# Shaping a nanobody against Csm2

The starting design is a 113-residue nanobody set against a largely helical surface of the CRISPR system Cms protein Csm2. All structures and outcomes here are computed, so a change in binding is a prediction, never a measurement.

Target: MSNGGLPKIVFWADEKAEMINPDLFSTVAEAWAKKIKEVGKIAKDKNKISQIRKFYDEVLLFSDRVKNEDQFKKMLPYLKMLNAKAAYADGRNHITKEFKDFIQDCVSLVNTKKDFDIFVKFFEAFMGFYRYYDELFDRRMRR

Starting design: QVQLQESGGGLVQPGGSLRLSCAASGTTYLSPVLGWYRQAPGKERELVASILSDGRTIYAESVEGRFTISRDNVKNTLYLQMNSLKPEDTAMYYCRDFFRDSWGQGTQVTVSS

Predicted starting complex, target first:
């Protein structure tokens, strides 16, 4: 049974073989982006793209600074602070639980530089779909 | 870095057709989500059509049945076939890459007798 209709976030299909989950950057990213946008609209316009972007921009800043495993290990405590930042944003009614869970689930999976690189790409895919659904929910669009 | 360049705009009479192209350079493949926008003078830019890598498409009500969006992943090109053009379709047309959050420079479409 899926967790509220959302696919489980799993980075690796086979970590030892360095095989990334083939659905991560497509089906999984899209499903989470769509859901987080949907619930934000229902919750009086929470999860505004400007709020979501703040988290993505911070991950990009970490990515620019972290080039190897040693730098990653030094960065990891600050990456985990995203959990506190999400809790703060949730407490201020800027984001919904679903986005807080997205952050917590992703951060919990990041234990190596390779995991972090996947997280950066996954968040990028999420943002692409998020921008798309942000546009669709504000427009008169037909299929 | 990825750059988008539109082409195919021009002057056409009502009822005519045009095919817009958006070429992506600096990449070996097109973004999973692409779209065409348009902006008439004094108006906000609006989404006209979008297409996903799996072929799903969505159209604005104002162009449904007249415009067709498509993508060619081999040529890295996004297209907009515009049929039965009307004066109200006059605008600068832009392509957008939703993943890279990037835009082309635009191509002008003018529908006038």

Numbering is sequential along each chain, not an antibody scheme. The binder's Val33 (CDR1), Ser50 and Leu52 (CDR2), and Phe98 (CDR3) gather around target Tyr132, with Ser50 hydrogen-bonding to it. Target Arg131 forms a salt bridge with binder Asp101 and hydrogen bonds with the backbone of Phe98 and Phe99. Binder Arg56 pairs with target Glu30, and framework Tyr37 hydrogen-bonds to target Glu135.

Each mutant is built from and compared with the incumbent, the best design so far.

## Mutant 1

With p.Ser50Asn, p.Leu52Pro, p.Arg56His and p.Tyr59Ala, the binder is predicted to grip the target far worse. No reliable binding mode emerges. Proline may distort CDR2 beside target Tyr132, and histidine, usually neutral, is a poor replacement for arginine opposite target Glu30.

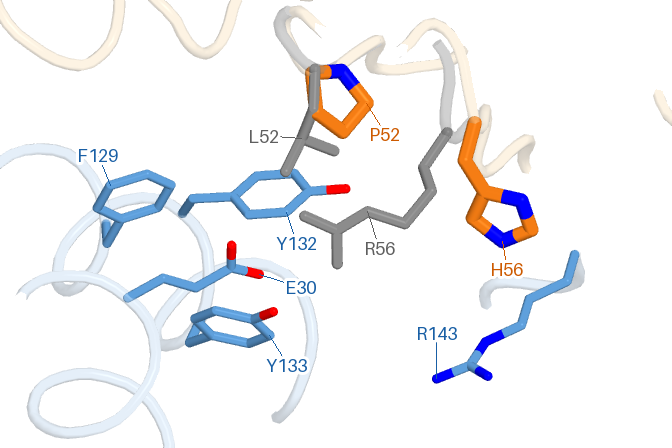
Binder p.Leu52Pro and p.Arg56His, overlaid on the earlier pose near target Glu30 and Tyr132, with old side chains gray, new ones orange and target residues blue. Each close-up shows one of several predicted models, with close polar atoms joined by dashes; a bond that most other predictions lack is treated as absent in the text.

## Mutant 2

Put simply, p.Ile58Val, p.Tyr59Met, p.Phe98Glu and p.Asp101Tyr make the modelled binder stick much less tightly. Its placement becomes uncertain. Plausibly it misses the Phe98 ring against target Arg131 and Tyr132, and the Asp101 charge opposite that arginine.

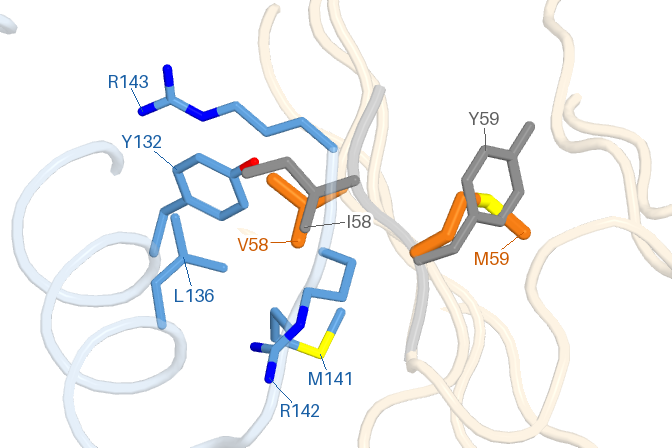
Binder p.Ile58Val and p.Tyr59Met, overlaid on the earlier pose near target Leu136 and Met141.

## Mutant 3

In the presence of p.Arg56Glu, p.Ile58Leu, p.Tyr59Leu and p.Arg96His, predicted binding appears greatly diminished. Again the pose is unresolved. Reversing the charge at binder position 56 could turn attraction to target Glu30 into repulsion, though the other mutations may contribute.

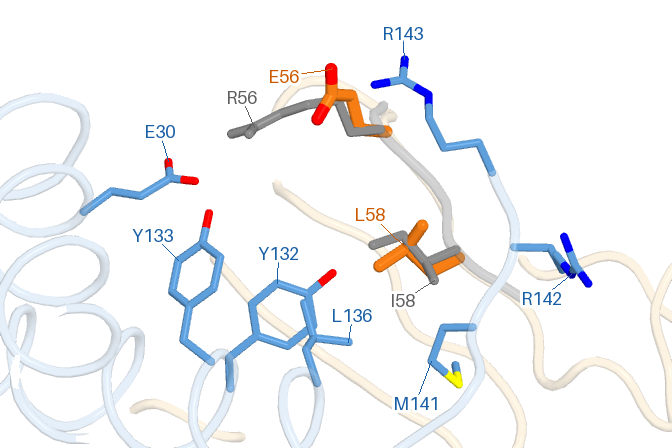
Binder p.Ile58Leu and p.Arg56Glu with target Glu30 and Leu136.

## Mutant 4

With p.Tyr29Ile and p.Ile58Met, the binder is expected to grip better. Binder Ile58 rested against target Leu136; the longer, flexible methionine also reaches Met141, Arg142 and Arg143, which may explain the gain. Position 29 has no lasting contact before or after. This mutant becomes the incumbent.

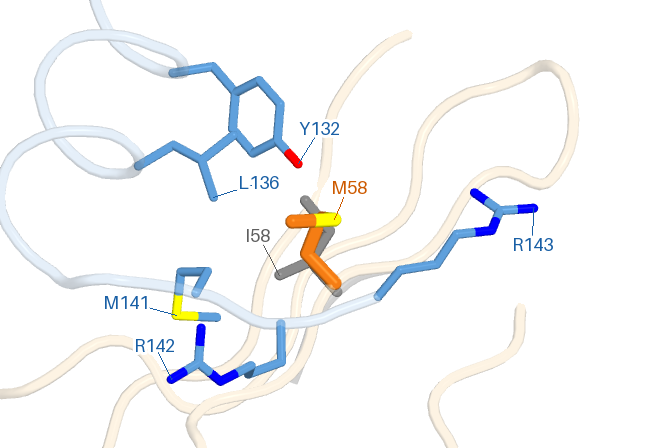
Binder p.Ile58Met with target Leu136, Met141, Arg142 and Arg143.

## Mutant 5

Together, p.Val33Ile, p.Ser53Gly, p.Met58Val and p.Phe99Ile make the binder stick more tightly in the prediction. Binder Ile33 adds target Gly128 to its contacts with Phe129 and Tyr132. Ile99 trades target Gly128 and Phe129 for Glu124, keeping Ala125 and the backbone bond to Arg131. Val58 retains only target Met141, and Gly53 makes no steady contact. A closer fit along the helix may outweigh the shorter reach at 58. All four mutations carry forward.

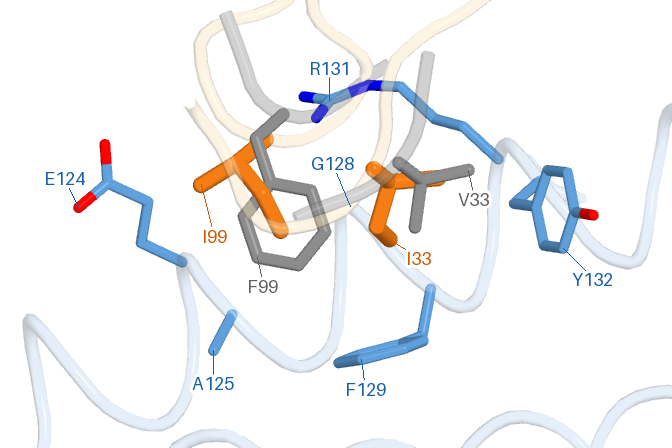
Binder p.Phe99Ile and p.Val33Ile with target Glu124, Gly128, Phe129 and Tyr132.

## Mutant 6

In the presence of p.Arg96Gln and p.Asp101Gln, computed binding appears sharply diminished. Removing binder Arg96 relieves a like-charge encounter with target Arg131. However, Gln101 offers that arginine only a hydrogen bond in place of a salt bridge, and binder Ile99 loses its backbone bond to it. The relief seems too small to compensate.

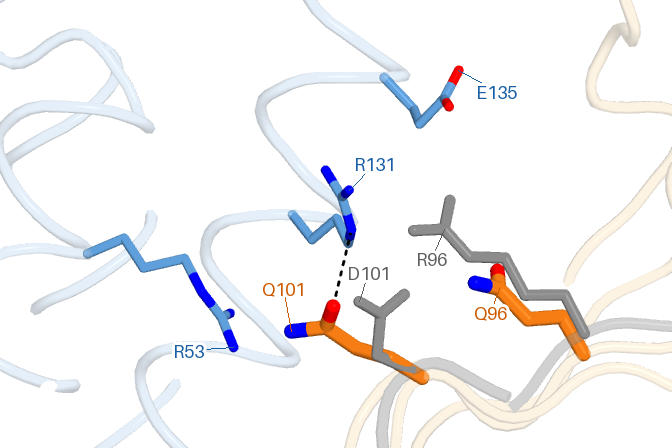
Binder p.Asp101Gln and p.Arg96Gln with target Arg53, Arg131 and Glu135.

## Mutant 7

With p.Ser31Gly, p.Pro32Gly and p.Val58Asp, the binder is predicted to grip better. Binder position 58 exchanges a nonpolar contact with target Met141 for a salt bridge with Arg139, suiting this arginine-rich stretch. The glycines make no steady contacts but could let CDR1 relax, so the credit cannot be apportioned. This is the new incumbent.

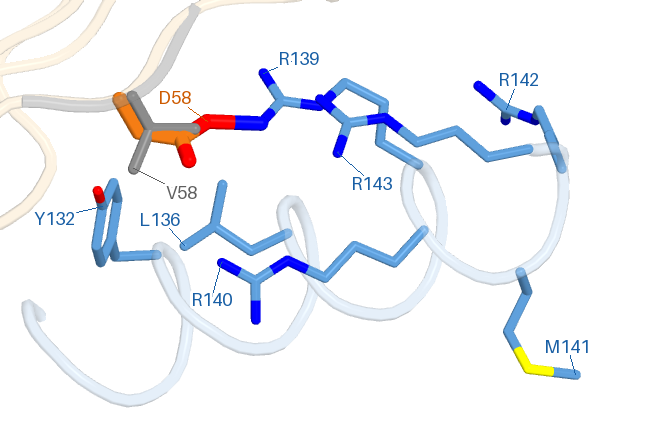
Binder p.Val58Asp with target Arg139 and Met141.

## Mutant 8

Put simply, p.Asp58Thr, p.Arg100His and p.Asp101Ile make the modelled binder stick far less tightly. Salt bridges to target Arg139 and Arg131 both disappear. Binder Thr58 lies against target Leu136 and Met141, and Ile101 still meets Arg131, but touch apparently cannot replace charge pairing. Position 100 only grazes target Glu124 either way.

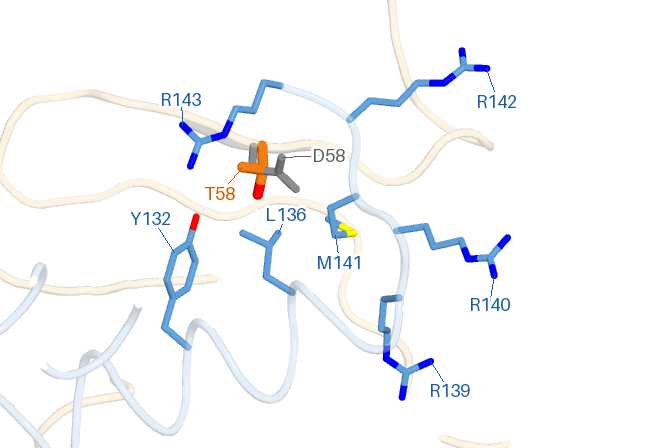
Binder p.Asp58Thr with target Leu136, Arg139 and Met141.

## Mutant 9

In the presence of p.Ile33Val, p.Gly53Ser, p.Asp58Val and p.Ile99Val, predicted binding appears greatly diminished. Binder Val33 no longer reaches target Gly128, and Val58 gives up the Arg139 bridge; both are plausible costs. Ser53 merely brushes the target, while Val99 preserves the incumbent's contacts with target Glu124, Gly128 and Arg131.

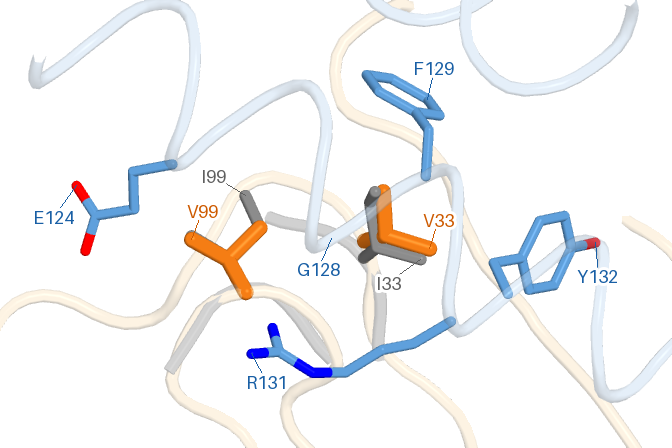
Binder p.Ile99Val and p.Ile33Val with target Glu124, Gly128 and Tyr132.

## Mutant 10

With p.Ile33Asn and p.Ile99Pro, the binder is expected to grip far worse. Pro99 keeps its predecessor's contacts, but polar Asn33 holds only target Phe129, and binder Ser50 loses its hydrogen bond to target Tyr132. This suggests the aromatic patch prefers a hydrophobic partner, although proline could also strain CDR3.

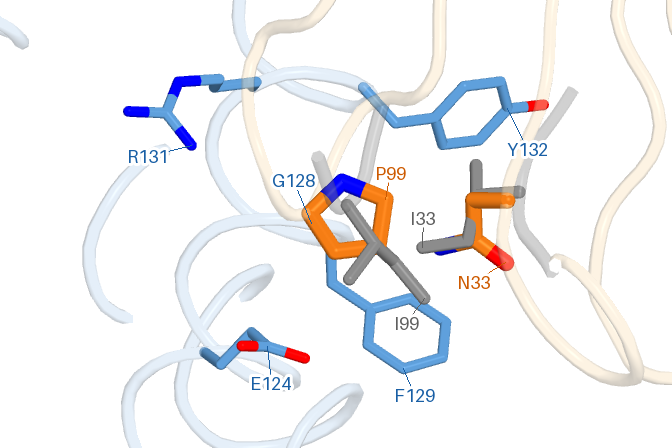
Binder p.Ile99Pro and p.Ile33Asn with target Gly128, Phe129 and Tyr132.

## Mutant 11

Combined, p.Ser50Asp, p.Leu52Arg, p.Tyr59Phe and p.Phe98Asn make the binder stick much less tightly in the prediction. The pose shifts. Binder Asp50 still bonds to target Tyr132, but Arg52 leaves that ring to pair with target Glu30, and Asn98 keeps only its backbone bond to target Arg131. Binder Tyr37 also releases target Glu135. New salt bridges seem poor compensation for stripping nonpolar contacts from Tyr132.

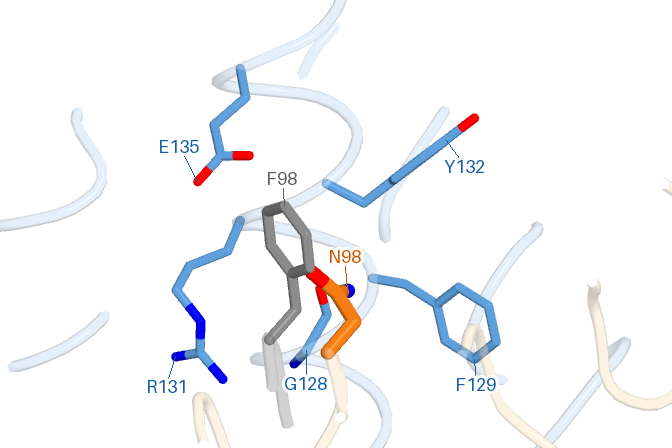
Binder p.Phe98Asn with target Gly128, Arg131 and Tyr132.

## Mutant 12

In the presence of p.Leu52Tyr and p.Asp101Asn, computed binding appears sharply diminished. There is no trustworthy pose to inspect. Tyrosine may crowd the space leucine occupied beside target Tyr132, while asparagine keeps aspartate's shape without the charge that paired with target Arg131.

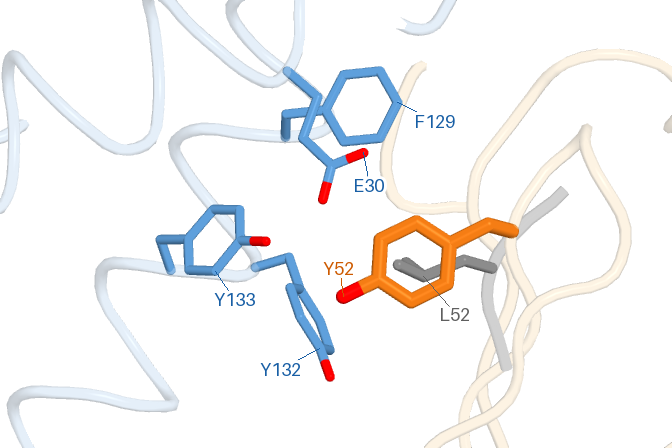
Binder p.Leu52Tyr with target Glu30, Phe129 and Tyr132.

## Mutant 13

With p.Arg96Gln and p.Phe98Lys, the binder is predicted to grip far worse. Binder Lys98 keeps the backbone bond to target Arg131 and still meets Tyr132, but loses the ring's snug contacts with Gly128 and Arg131. Binder Ser50's hydrogen bond also goes. Despite a new bridge from binder Asp101 to target Arg53, removing Arg96 again brings no overall gain, perhaps because lysine puts another positive charge near Arg131.

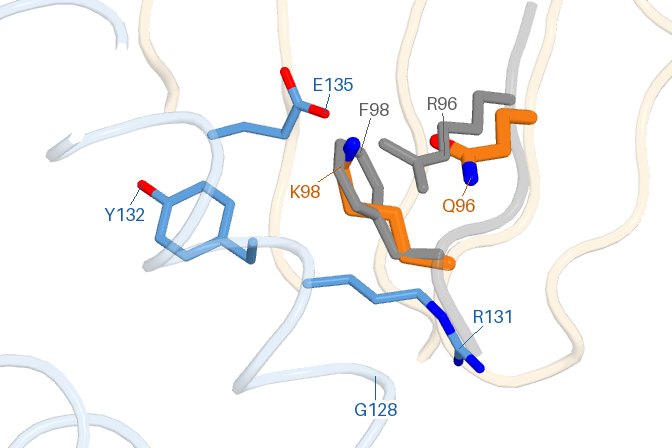
Binder p.Phe98Lys and p.Arg96Gln with target Gly128, Arg131 and Tyr132.

## Mutant 14

Put simply, p.Ser50Arg, p.Asp58Ile, p.Phe98Trp and p.Arg100Asn make the modelled binder stick far less tightly. It finds no dependable position. Larger side chains at binder positions 50 and 98 may overfill the space around target Tyr132, and isoleucine cannot form a salt bridge with target Arg139.

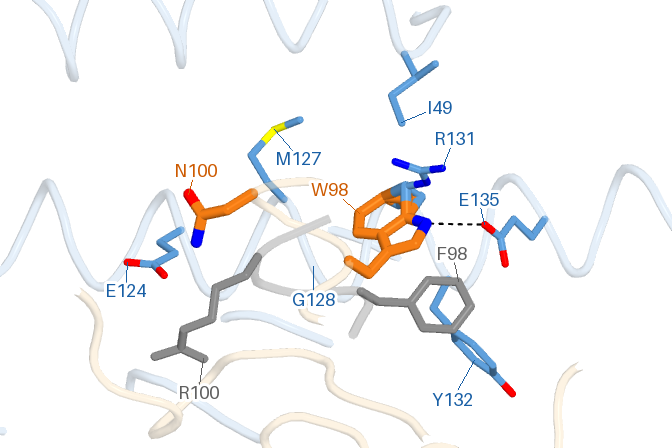
Binder p.Phe98Trp and p.Arg100Asn with target Glu124, Arg131 and Tyr132.

## Mutant 15

In the presence of p.Asp58Ala, p.Tyr59Arg, p.Ile99Leu and p.Arg100Ile, predicted binding appears diminished. Binder Ala58 touches target Met141 instead of pairing with Arg139, and Leu99 swaps target Glu124 and Gly128 for Ala125. New backbone bonds, including one from binder Arg59 to target Arg142, may soften the loss.

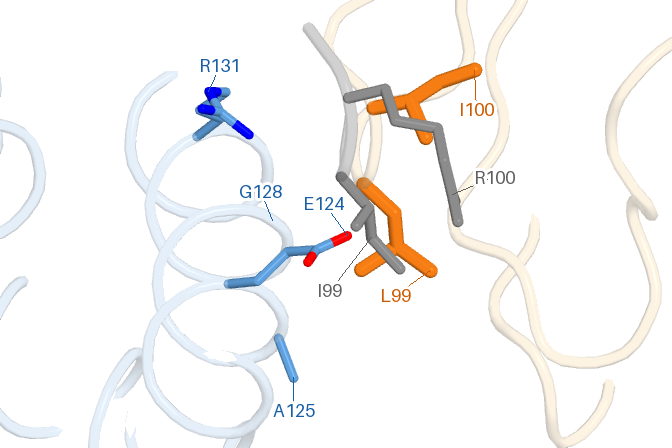
Binder p.Ile99Leu and p.Arg100Ile with target Glu124, Ala125 and Gly128.

## Mutant 16

With p.Leu52Phe and p.Asp101Ser, the binder is expected to grip far worse. Binder Phe52 adds target Glu30 and Phe129 to its Tyr132 contact, but Ser101 cannot sustain the salt bridge with target Arg131. Binder Ile33 also loses target Gly128, and Tyr37 its bond to Glu135. Extra contact at one position apparently fails to offset these losses.

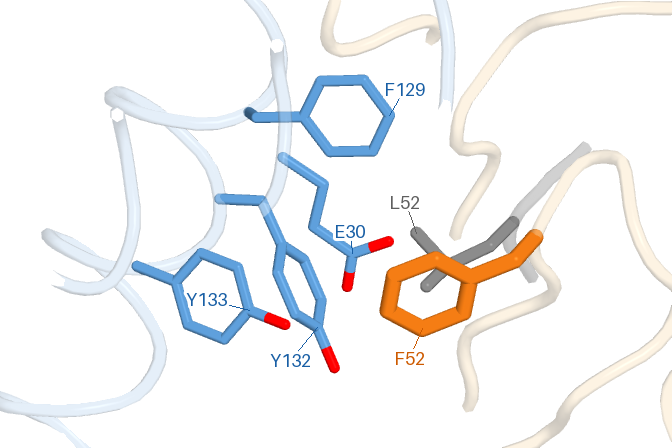
Binder p.Leu52Phe with target Glu30, Phe129 and Tyr132.

## What the target wants

The overall best is mutant 7, predicted to bind far better than the start, with a confidently modelled interface. Relative to the start, it carries p.Tyr29Ile, p.Ser31Gly, p.Pro32Gly, p.Val33Ile, p.Ser53Gly, p.Ile58Asp and p.Phe99Ile.

Final design: QVQLQESGGGLVQPGGSLRLSCAASGTTILGGILGWYRQAPGKERELVASILGDGRTDYAESVEGRFTISRDNVKNTLYLQMNSLKPEDTAMYYCRDFIRDSWGQGTQVTVSS

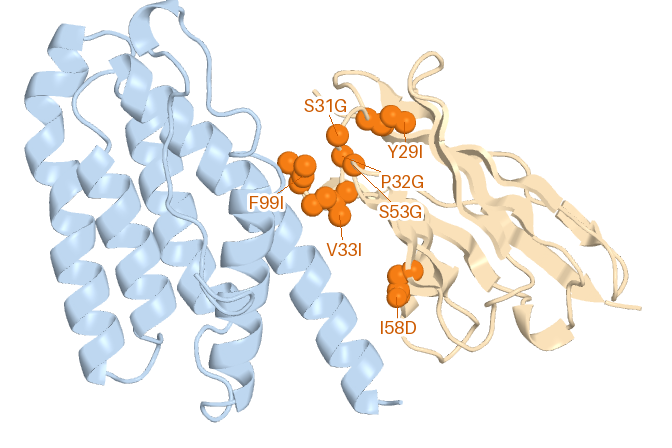
The final complex, with the target pale blue, the binder pale orange and side chains differing from the start as orange spheres.

Every mutant changes several residues, so preferences at single positions remain inferences. The predictions favor a hydrophobic center around target Gly128, Phe129 and Tyr132, supplied by binder Ile33, Leu52 and Phe98, with small Ser50 bonding to the tyrosine. Branched Ile99 lies alongside, and the backbone at 98 and 99 holds target Arg131.

Around that center they favor complementary polar partners: binder Asp101 for target Arg131, Asp58 for Arg139, Arg56 for Glu30, Glu44 for Arg142, and Tyr37 for Glu135. Position 58 also accepts hydrophobic residues in improved designs, whereas every mutant lacking Asp101 is predicted to bind far worse.

The predictions argue against neutralizing these salt bridges, putting polar side chains at binder positions 33 or 98, or adding bulk at 50, 52 or 98.